Mutations in a minibinder directed at the cell wall hydrolase SleB

The site considered here, on the cell wall hydrolase SleB from Thermoanaerobacterium, sets phenylalanine and leucine side chains among aspartates, glutamates and asparagines. A binder has to cover the nonpolar groups while leaving their polar neighbors either hydrated or paired. All structures and outcomes below are computed predictions that have not been tested by experiment.

Target sequence: MKKKLIDIKKHSFIIKADYDDVLLLAKLIQAEGEGEPMIGKVAVGAVVVNRVQNPNFPNTISEVIFEPGQFESVTNNRIFNIENIDEECMISALKALEGEDPTDGSLYFYNRHTATNDWIKSKKVNATIGKHNFIA

Starting minibinder, 64 residues: DEEERMVEEILRIAREYKRRNRAPDITNAELYLLLRRILGRDQMHLVIRNPRLFRELAKIMRSR

Here is the predicted structure of the unmutated complex.
Amino acid sequence: MKKKLIDIKKHSFIIKADYDDVLLLAKLIQAEGEGEPMIGKVAVGAVVVNRVQNPNFPNTISEVIFEPGQFESVTNNRIFNIENIDEECMISALKALEGEDPTDGSLYFYNRHTATNDWIKSKKVNATIGKHNFIA
Amino acid sequence: DEEERMVEEILRIAREYKRRNRAPDITNAELYLLLRRILGRDQMHLVIRNPRLFRELAKIMRSR
Repeated sequence: MKKKLIDIKKHSFIIKADYDDVLLLAKLIQAEGEGEPMIGKVAVGAVVVNRVQNPNFPNTISEVIFEPGQFESVTNNRIFNIENIDEECMISALKALEGEDPTDGSLYFYNRHTATNDWIKSKKVNATIGKHNFIA
Repeated sequence: DEEERMVEEILRIAREYKRRNRAPDITNAELYLLLRRILGRDQMHLVIRNPRLFRELAKIMRSR
């Protein structure tokens, strides 16, 4: 009898990620995507996954997330203060790791209501989801 | 209990590391990556879910 989809799903991530990586990605999604719909949470996760797959970025989740200056929630320590990871953020992390990407391969995002960086705001937007603009 | 014992062991590991490796300016990002290297998997899972423990570990690493 062939192994069931559950075993295959455990091996269906499109990048290498252990359980600690899933927890960390979920924390980032929660910190960056608070109040966002599921698709917007998946989008935040997809940016991290896209970076891991891109040779111009670090090739592990933790190195991408902790690269200096890349995520506001790392810089302001919000990610480190999350006590309870929302189930929706865990699900979103898993969906992103499995290859779901509503951002069309985006490598950056910014909050379109609070961002002040003129360079990033001048870039062509691949997708707008909730508060975030996603760019290449 | 078992969680309390694991917390005490995590703290012991951090104090021993700090004794040998002074890093008073360590950032939270650097500390996270460090802990991932020196702790066991179950220990790291507990740290990830427990911000108070993470902050205590930060105090240990940053102390004189």

In the starting model, binder helix 2 lies across target L24, F66 and F80, helix 3 meets target Y19, D20, L23 and K27, and helix 4 reaches target F80, N81 and E83. Every mutation is in the binder, and each variant is compared with its parent, the best design up to that point.

The complex between the target and the N28T, R36I, R55V variant is predicted to be far less tight than that of the parent. In the parent, binder N28 hydrogen bonds to target N77, binder R36 forms salt bridges with target D18 and D21, and binder R55 hydrogen bonds to target N81. Isoleucine and valine cannot replace these polar interactions, but the variant has no reliable pose and the loss cannot be divided among its mutations.

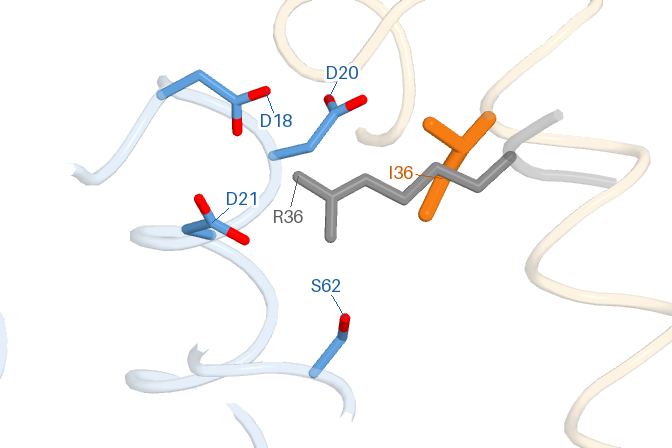
R36I laid onto the parent's pose, with the old side chain in gray, the new one in orange and target D18, D20, D21 and S62 in blue. Dashes in these pictures mark polar contacts in a single prediction; the description keeps to bonds found in a majority of the models.

For the R62N variant, the computed verdict is an equivalent binder. Neither side chain at this helix 4 position makes lasting contact with the target, which probably explains why the charge is dispensable. Binder H45 gains packing against target D20 without evident benefit, and the parent is kept.

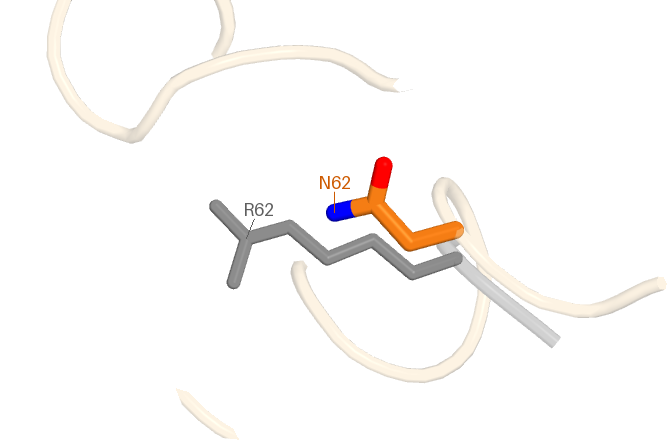
R62N, with no target residue near enough to be drawn.

Relative to the parent, M44Y with R55K is predicted to disfavor complex formation. Binder position 44, in helix 3, only grazes target D20 with either side chain, while the shorter lysine at 55 loses the hydrogen bond to target N81. Binder L33 gains contact with target E63, but binder Y32 loses target L24. Either mutation could be responsible.

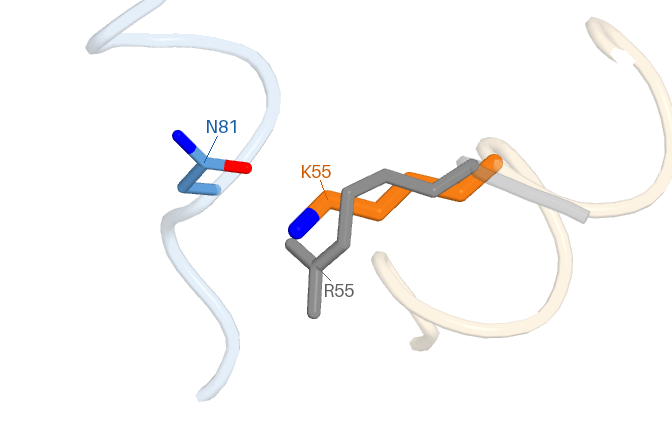
R55K beside target N81.

If N28T is introduced alone, binding is expected to weaken greatly. The parent's asparagine, in helix 2, both hydrogen bonds to target N77 and rests against target F80, whereas the variant cannot be placed with confidence. Threonine is also polar, but its short, branched side chain probably cannot reproduce that geometry. This mutation is enough to cause a large loss without R36I or R55V.

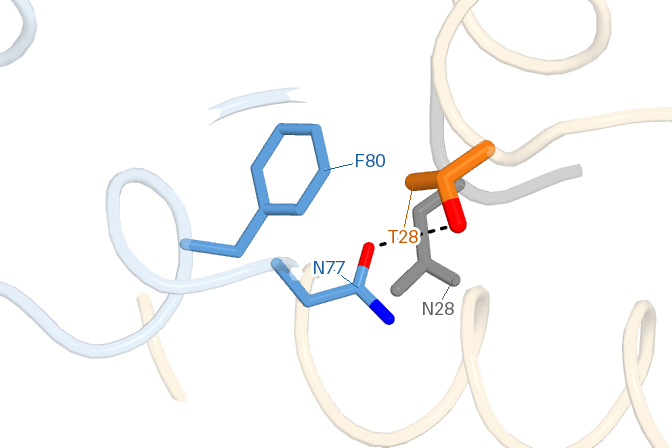
N28T beside target N77 and F80.

On evaluation, the N28W, R36N, F54S variant is predicted to bind far more weakly than the parent. No dependable pose emerges. The mutations replace the amide that pairs with target N77, remove the charge facing target D18 and D21, and take away the helix 4 ring that lies against target F80. Any of these could contribute.

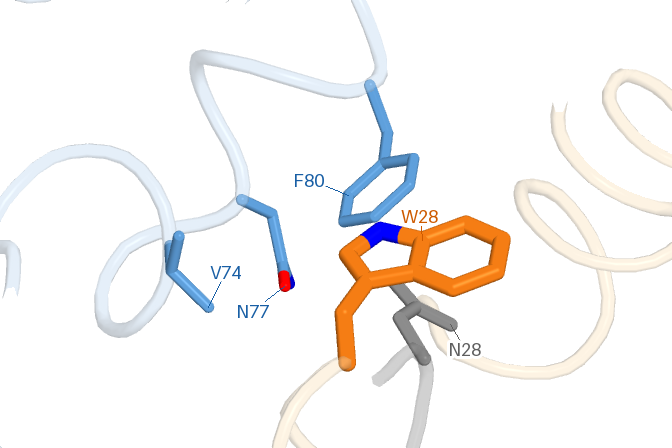
N28W with target V74, N77 and F80.

In comparison to the parent, the binder carrying N28H shows a loss of predicted affinity. Histidine still lies against target N77 and F80, but the hydrogen bond to N77 is gone. Binder R49 gains a hydrogen bond to target Y19, which does not make up the difference. The milder loss than with threonine suggests that a flat polar group preserves part of the asparagine's role.

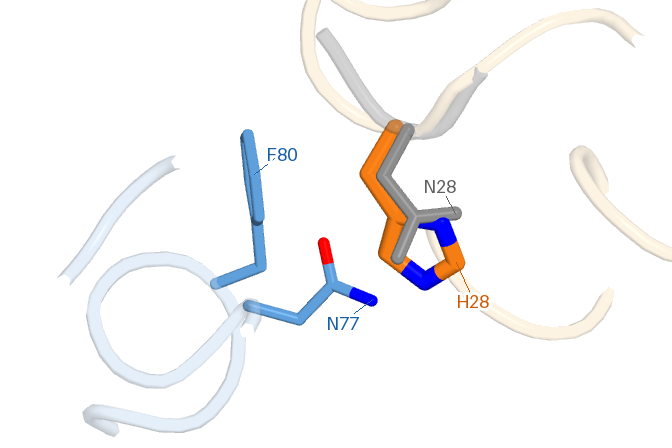
N28H beside target N77 and F80.

The H45R variant is modelled as binding the target less tightly than the parent does. In helix 3, histidine contacts target Y19 and hydrogen bonds to target D20, while arginine keeps only the Y19 contact. A positive charge might seem suited to a nearby aspartate, but the placement of the donor appears to matter more.

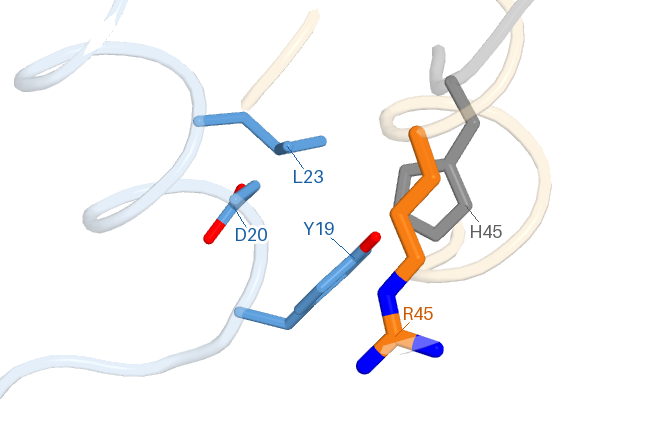
H45R with target Y19, D20 and L23.

For I48Y, the computed verdict is a severely impaired binder. The parent's isoleucine, in helix 3, fits against target D20 and L23 while its backbone hydrogen bonds to target K27. The variant has no well-defined pose, plausibly because a tyrosine ring is too large for a place where the backbone comes so close.

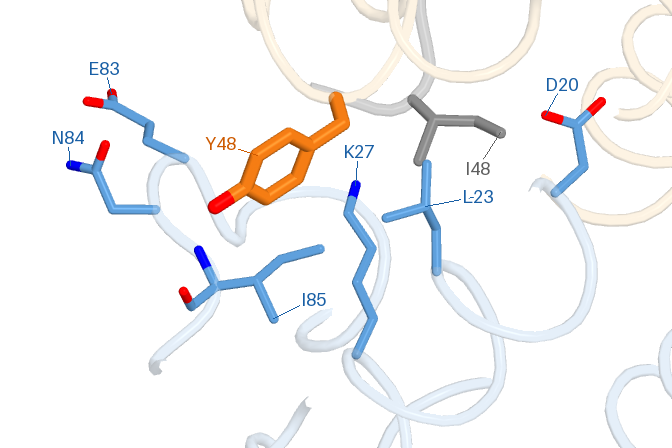
I48Y laid onto the parent's pose, with target residues including D20, L23, K27 and E83.

Relative to the parent, L33E with R36K is predicted to strongly disfavor complex formation. Binder L33 normally covers target S62 and F66, where a carboxylate would be costly to bury. Lysine at binder position 36 keeps the charge facing target D18 and D21 but lacks arginine's broad array of donors. The pose is uncertain, and the two effects cannot be separated.

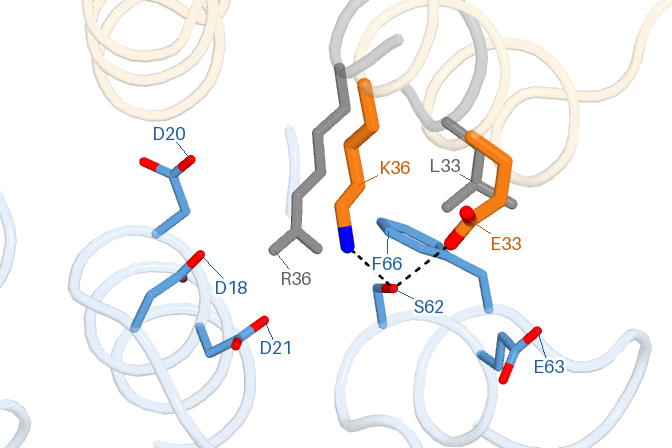
R36K and L33E with target D18, D20, D21, S62, E63 and F66.

If N28F and L33F are introduced together, binding is expected to weaken sharply. Added rings might seem to suit target F80 and F66, yet the model finds no convincing arrangement. Phenylalanine cannot keep the side-chain hydrogen bond to target N77, and the extra bulk may hold binder helix 2 away from the surface.

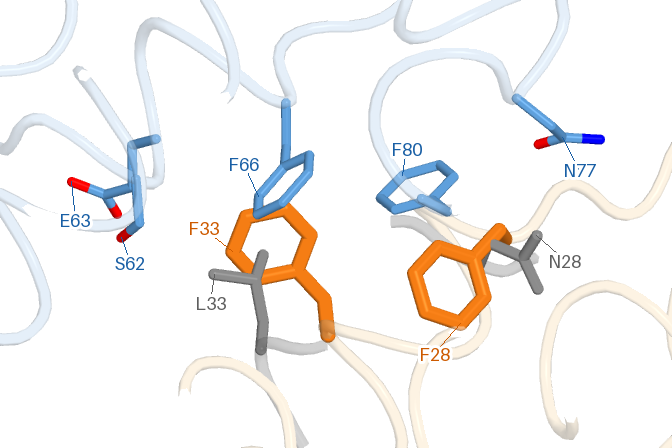
L33F and N28F with target S62, E63, F66, N77 and F80.

When evaluated, A29M gives a binder predicted to bind much more weakly than the parent. The alanine methyl in helix 2 sits directly against target F66, and with methionine the binder can no longer be positioned reliably. Both side chains are nonpolar, so a lack of room is the likely cause.

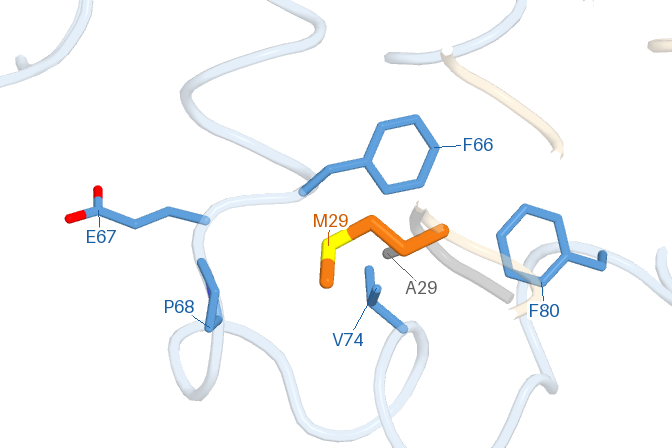
A29M with target F66, E67, P68, V74 and F80.

Compared with the parent, the binder carrying N28I and P51Y shows a large loss of computed affinity. Isoleucine offers no polar group to target N77, and tyrosine replaces a compact helix 4 proline that nestles against target N81 and E83. No trustworthy pose results. Given the sensitivity of binder position 28, this says little about P51Y itself.

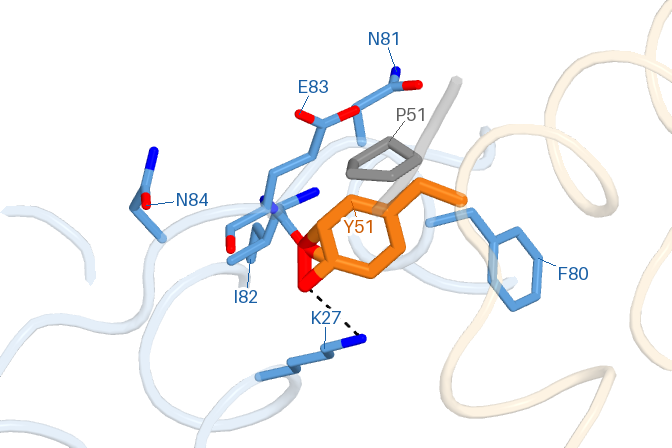
P51Y with target K27 and F80 through N84.

The complex between the target and the A29G, S63A variant is predicted to be tighter than that of the parent. Glycine only brushes target F66 and F80, binder Y32 loses its packing against target F80, and binder position 63, in a loop, has no persistent contact before or after. These contacts do not explain the gain. Relief of crowding at binder position 29 would fit the methionine result, but neither mutation is tested alone. Both are carried forward in the new parent.

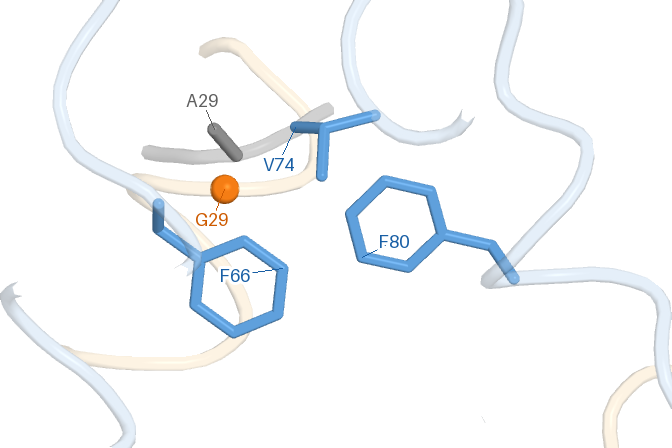
A29G with target F66, V74 and F80.

For the N28S, G29A, F54V variant, the computed verdict is a greatly impaired binder. Its placement on the target is unresolved. Serine may be too short to reach target N77, and valine offers target F80 less surface than phenylalanine. G29A merely restores the starting residue, so the other two mutations are the likelier causes.

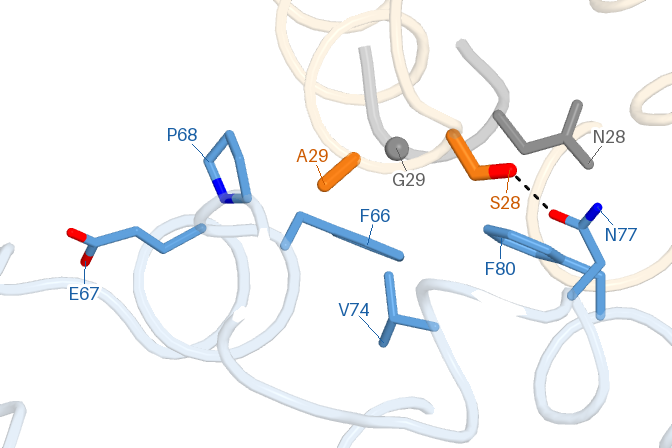
N28S and G29A with target residues including F66, V74, N77 and F80.

Relative to the parent, I48V is predicted to favor complex formation. Valine retains the packing against target D20 and L23 and the backbone hydrogen bond to target K27. Elsewhere, binder L33 gains target E63 and binder P51 loses target N81. Trimming one carbon may let the helices settle more comfortably, consistent with the poor result for tyrosine here. This variant becomes the parent.

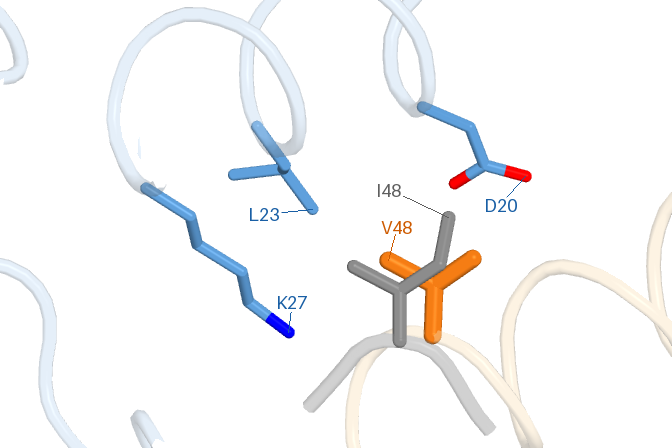
I48V with target D20, L23 and K27.

If Y32W, R41K and P51I are introduced, binding is expected to weaken. Tryptophan in helix 2 keeps target L24 and F66 but exchanges target S62 for F80, and isoleucine keeps proline's contact with target E83. Binder K41 forms a salt bridge with target D18, where arginine only skimmed target D20, and binder R49 gains a hydrogen bond to target Y19. The loss occurs despite these additions and is not explained by the contacts.

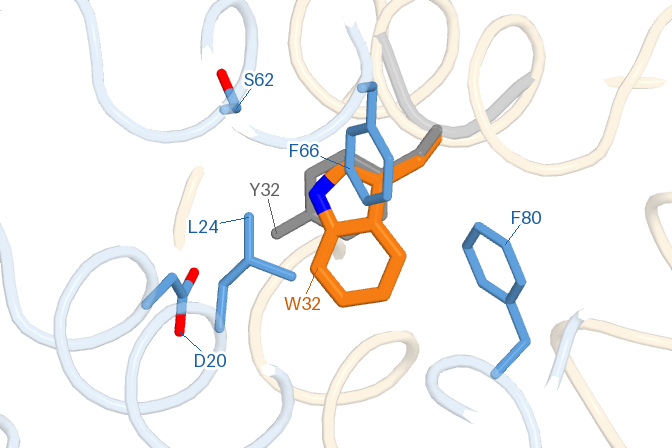
Y32W with target D20, L24, S62, F66 and F80.

On evaluation, the R36K, V48R, P51M variant is predicted to bind far more weakly than the parent. It has no credible pose. A long, charged arginine replaces the small valine against target D20 and L23, near the like charge of target K27. That is a plausible cause, although the changes facing target D18, D21 and E83 may also contribute.

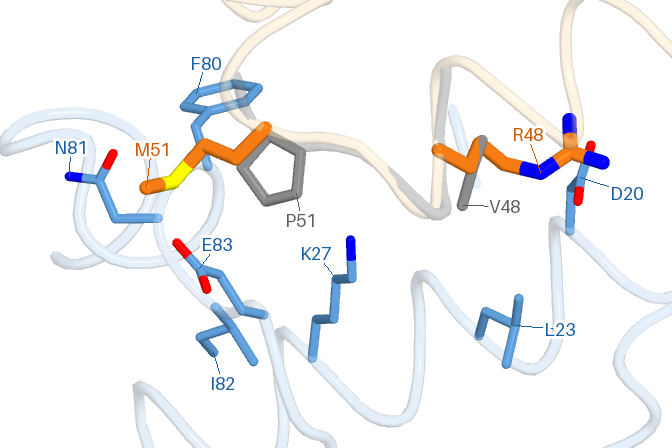
V48R and P51M laid onto the parent's pose, with target D20, L23, K27 and F80 through E83.

In comparison to the parent, the binder carrying A14V, M44Y and R55K shows a gain in predicted affinity. Binder Y44 lies against target D20, which methionine scarcely reached, and binder Y32 trades target S62 for F80. Binder position 55 makes only marginal contact with target N81 before and after, and position 14, in helix 1, has no regular target contact. M44Y and R55K were unfavorable together in the starting design, so the difference may come from A14V or from the changed background, in which binder R55 has no hydrogen bond left to lose. All three mutations pass into the parent.

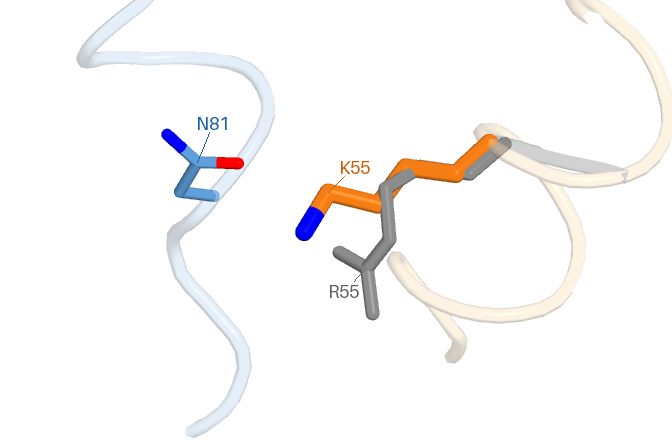
R55K beside target N81.

The complex between the target and the Y44F variant is predicted to be far less tight than that of the parent. Phenylalanine still contacts target D20, while binder Y32 shifts from target F80 back to S62 and binder R36 gains a hydrogen bond to target S62. The hydroxyl appears important, perhaps because it suits the polar surroundings, but it makes no identified hydrogen bond to the target, and the size of the loss is unexplained. Tyrosine is retained.

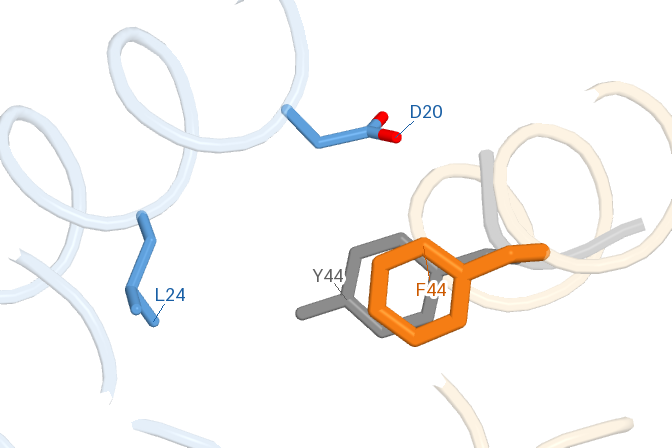
Y44F with target D20 and L24.

The best design overall carries A14V, A29G, M44Y, I48V, R55K and S63A. It is predicted to bind far better than the starting design, and its interface is modelled with confidence.

Final sequence: DEEERMVEEILRIVREYKRRNRAPDITNGELYLLLRRILGRDQYHLVVRNPRLFKELAKIMRAR

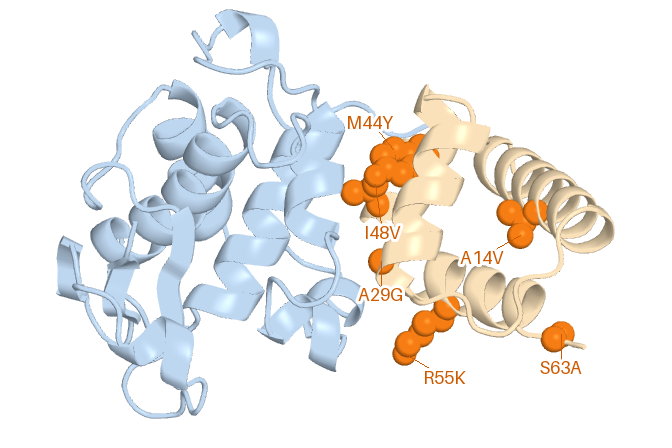
The final complex, with the target in pale blue, the binder in pale orange and the side chains that differ from the start as orange spheres.

The predictions favor a binder that covers the target's nonpolar patch with closely fitted side chains. Aromatic binder Y32 spans target L24, F66 and F80, aliphatic binder L33 covers target S62, E63 and F66, binder F54 sets a ring against target F80, and compact binder P51 meets target N81 and E83. These four positions are mutated only in combinations, so their individual needs are inferred. The same holds for binder R36, which pairs with target D18 and D21 in earlier models but is not among the final design's main contacts.

Single mutations give firmer guidance. The predictions favor asparagine at binder position 28 to hydrogen bond with target N77, histidine at 45 to do so with target D20, tyrosine over phenylalanine at 44, and a small nonpolar valine at 48, whose backbone meets target K27. Binder position 29 is best kept small. The predictions disfavor bulk at 29 or 48, removal of the hydroxyl at 44, and replacement of a well-placed hydrogen-bonding side chain with one that is merely polar or suitably charged.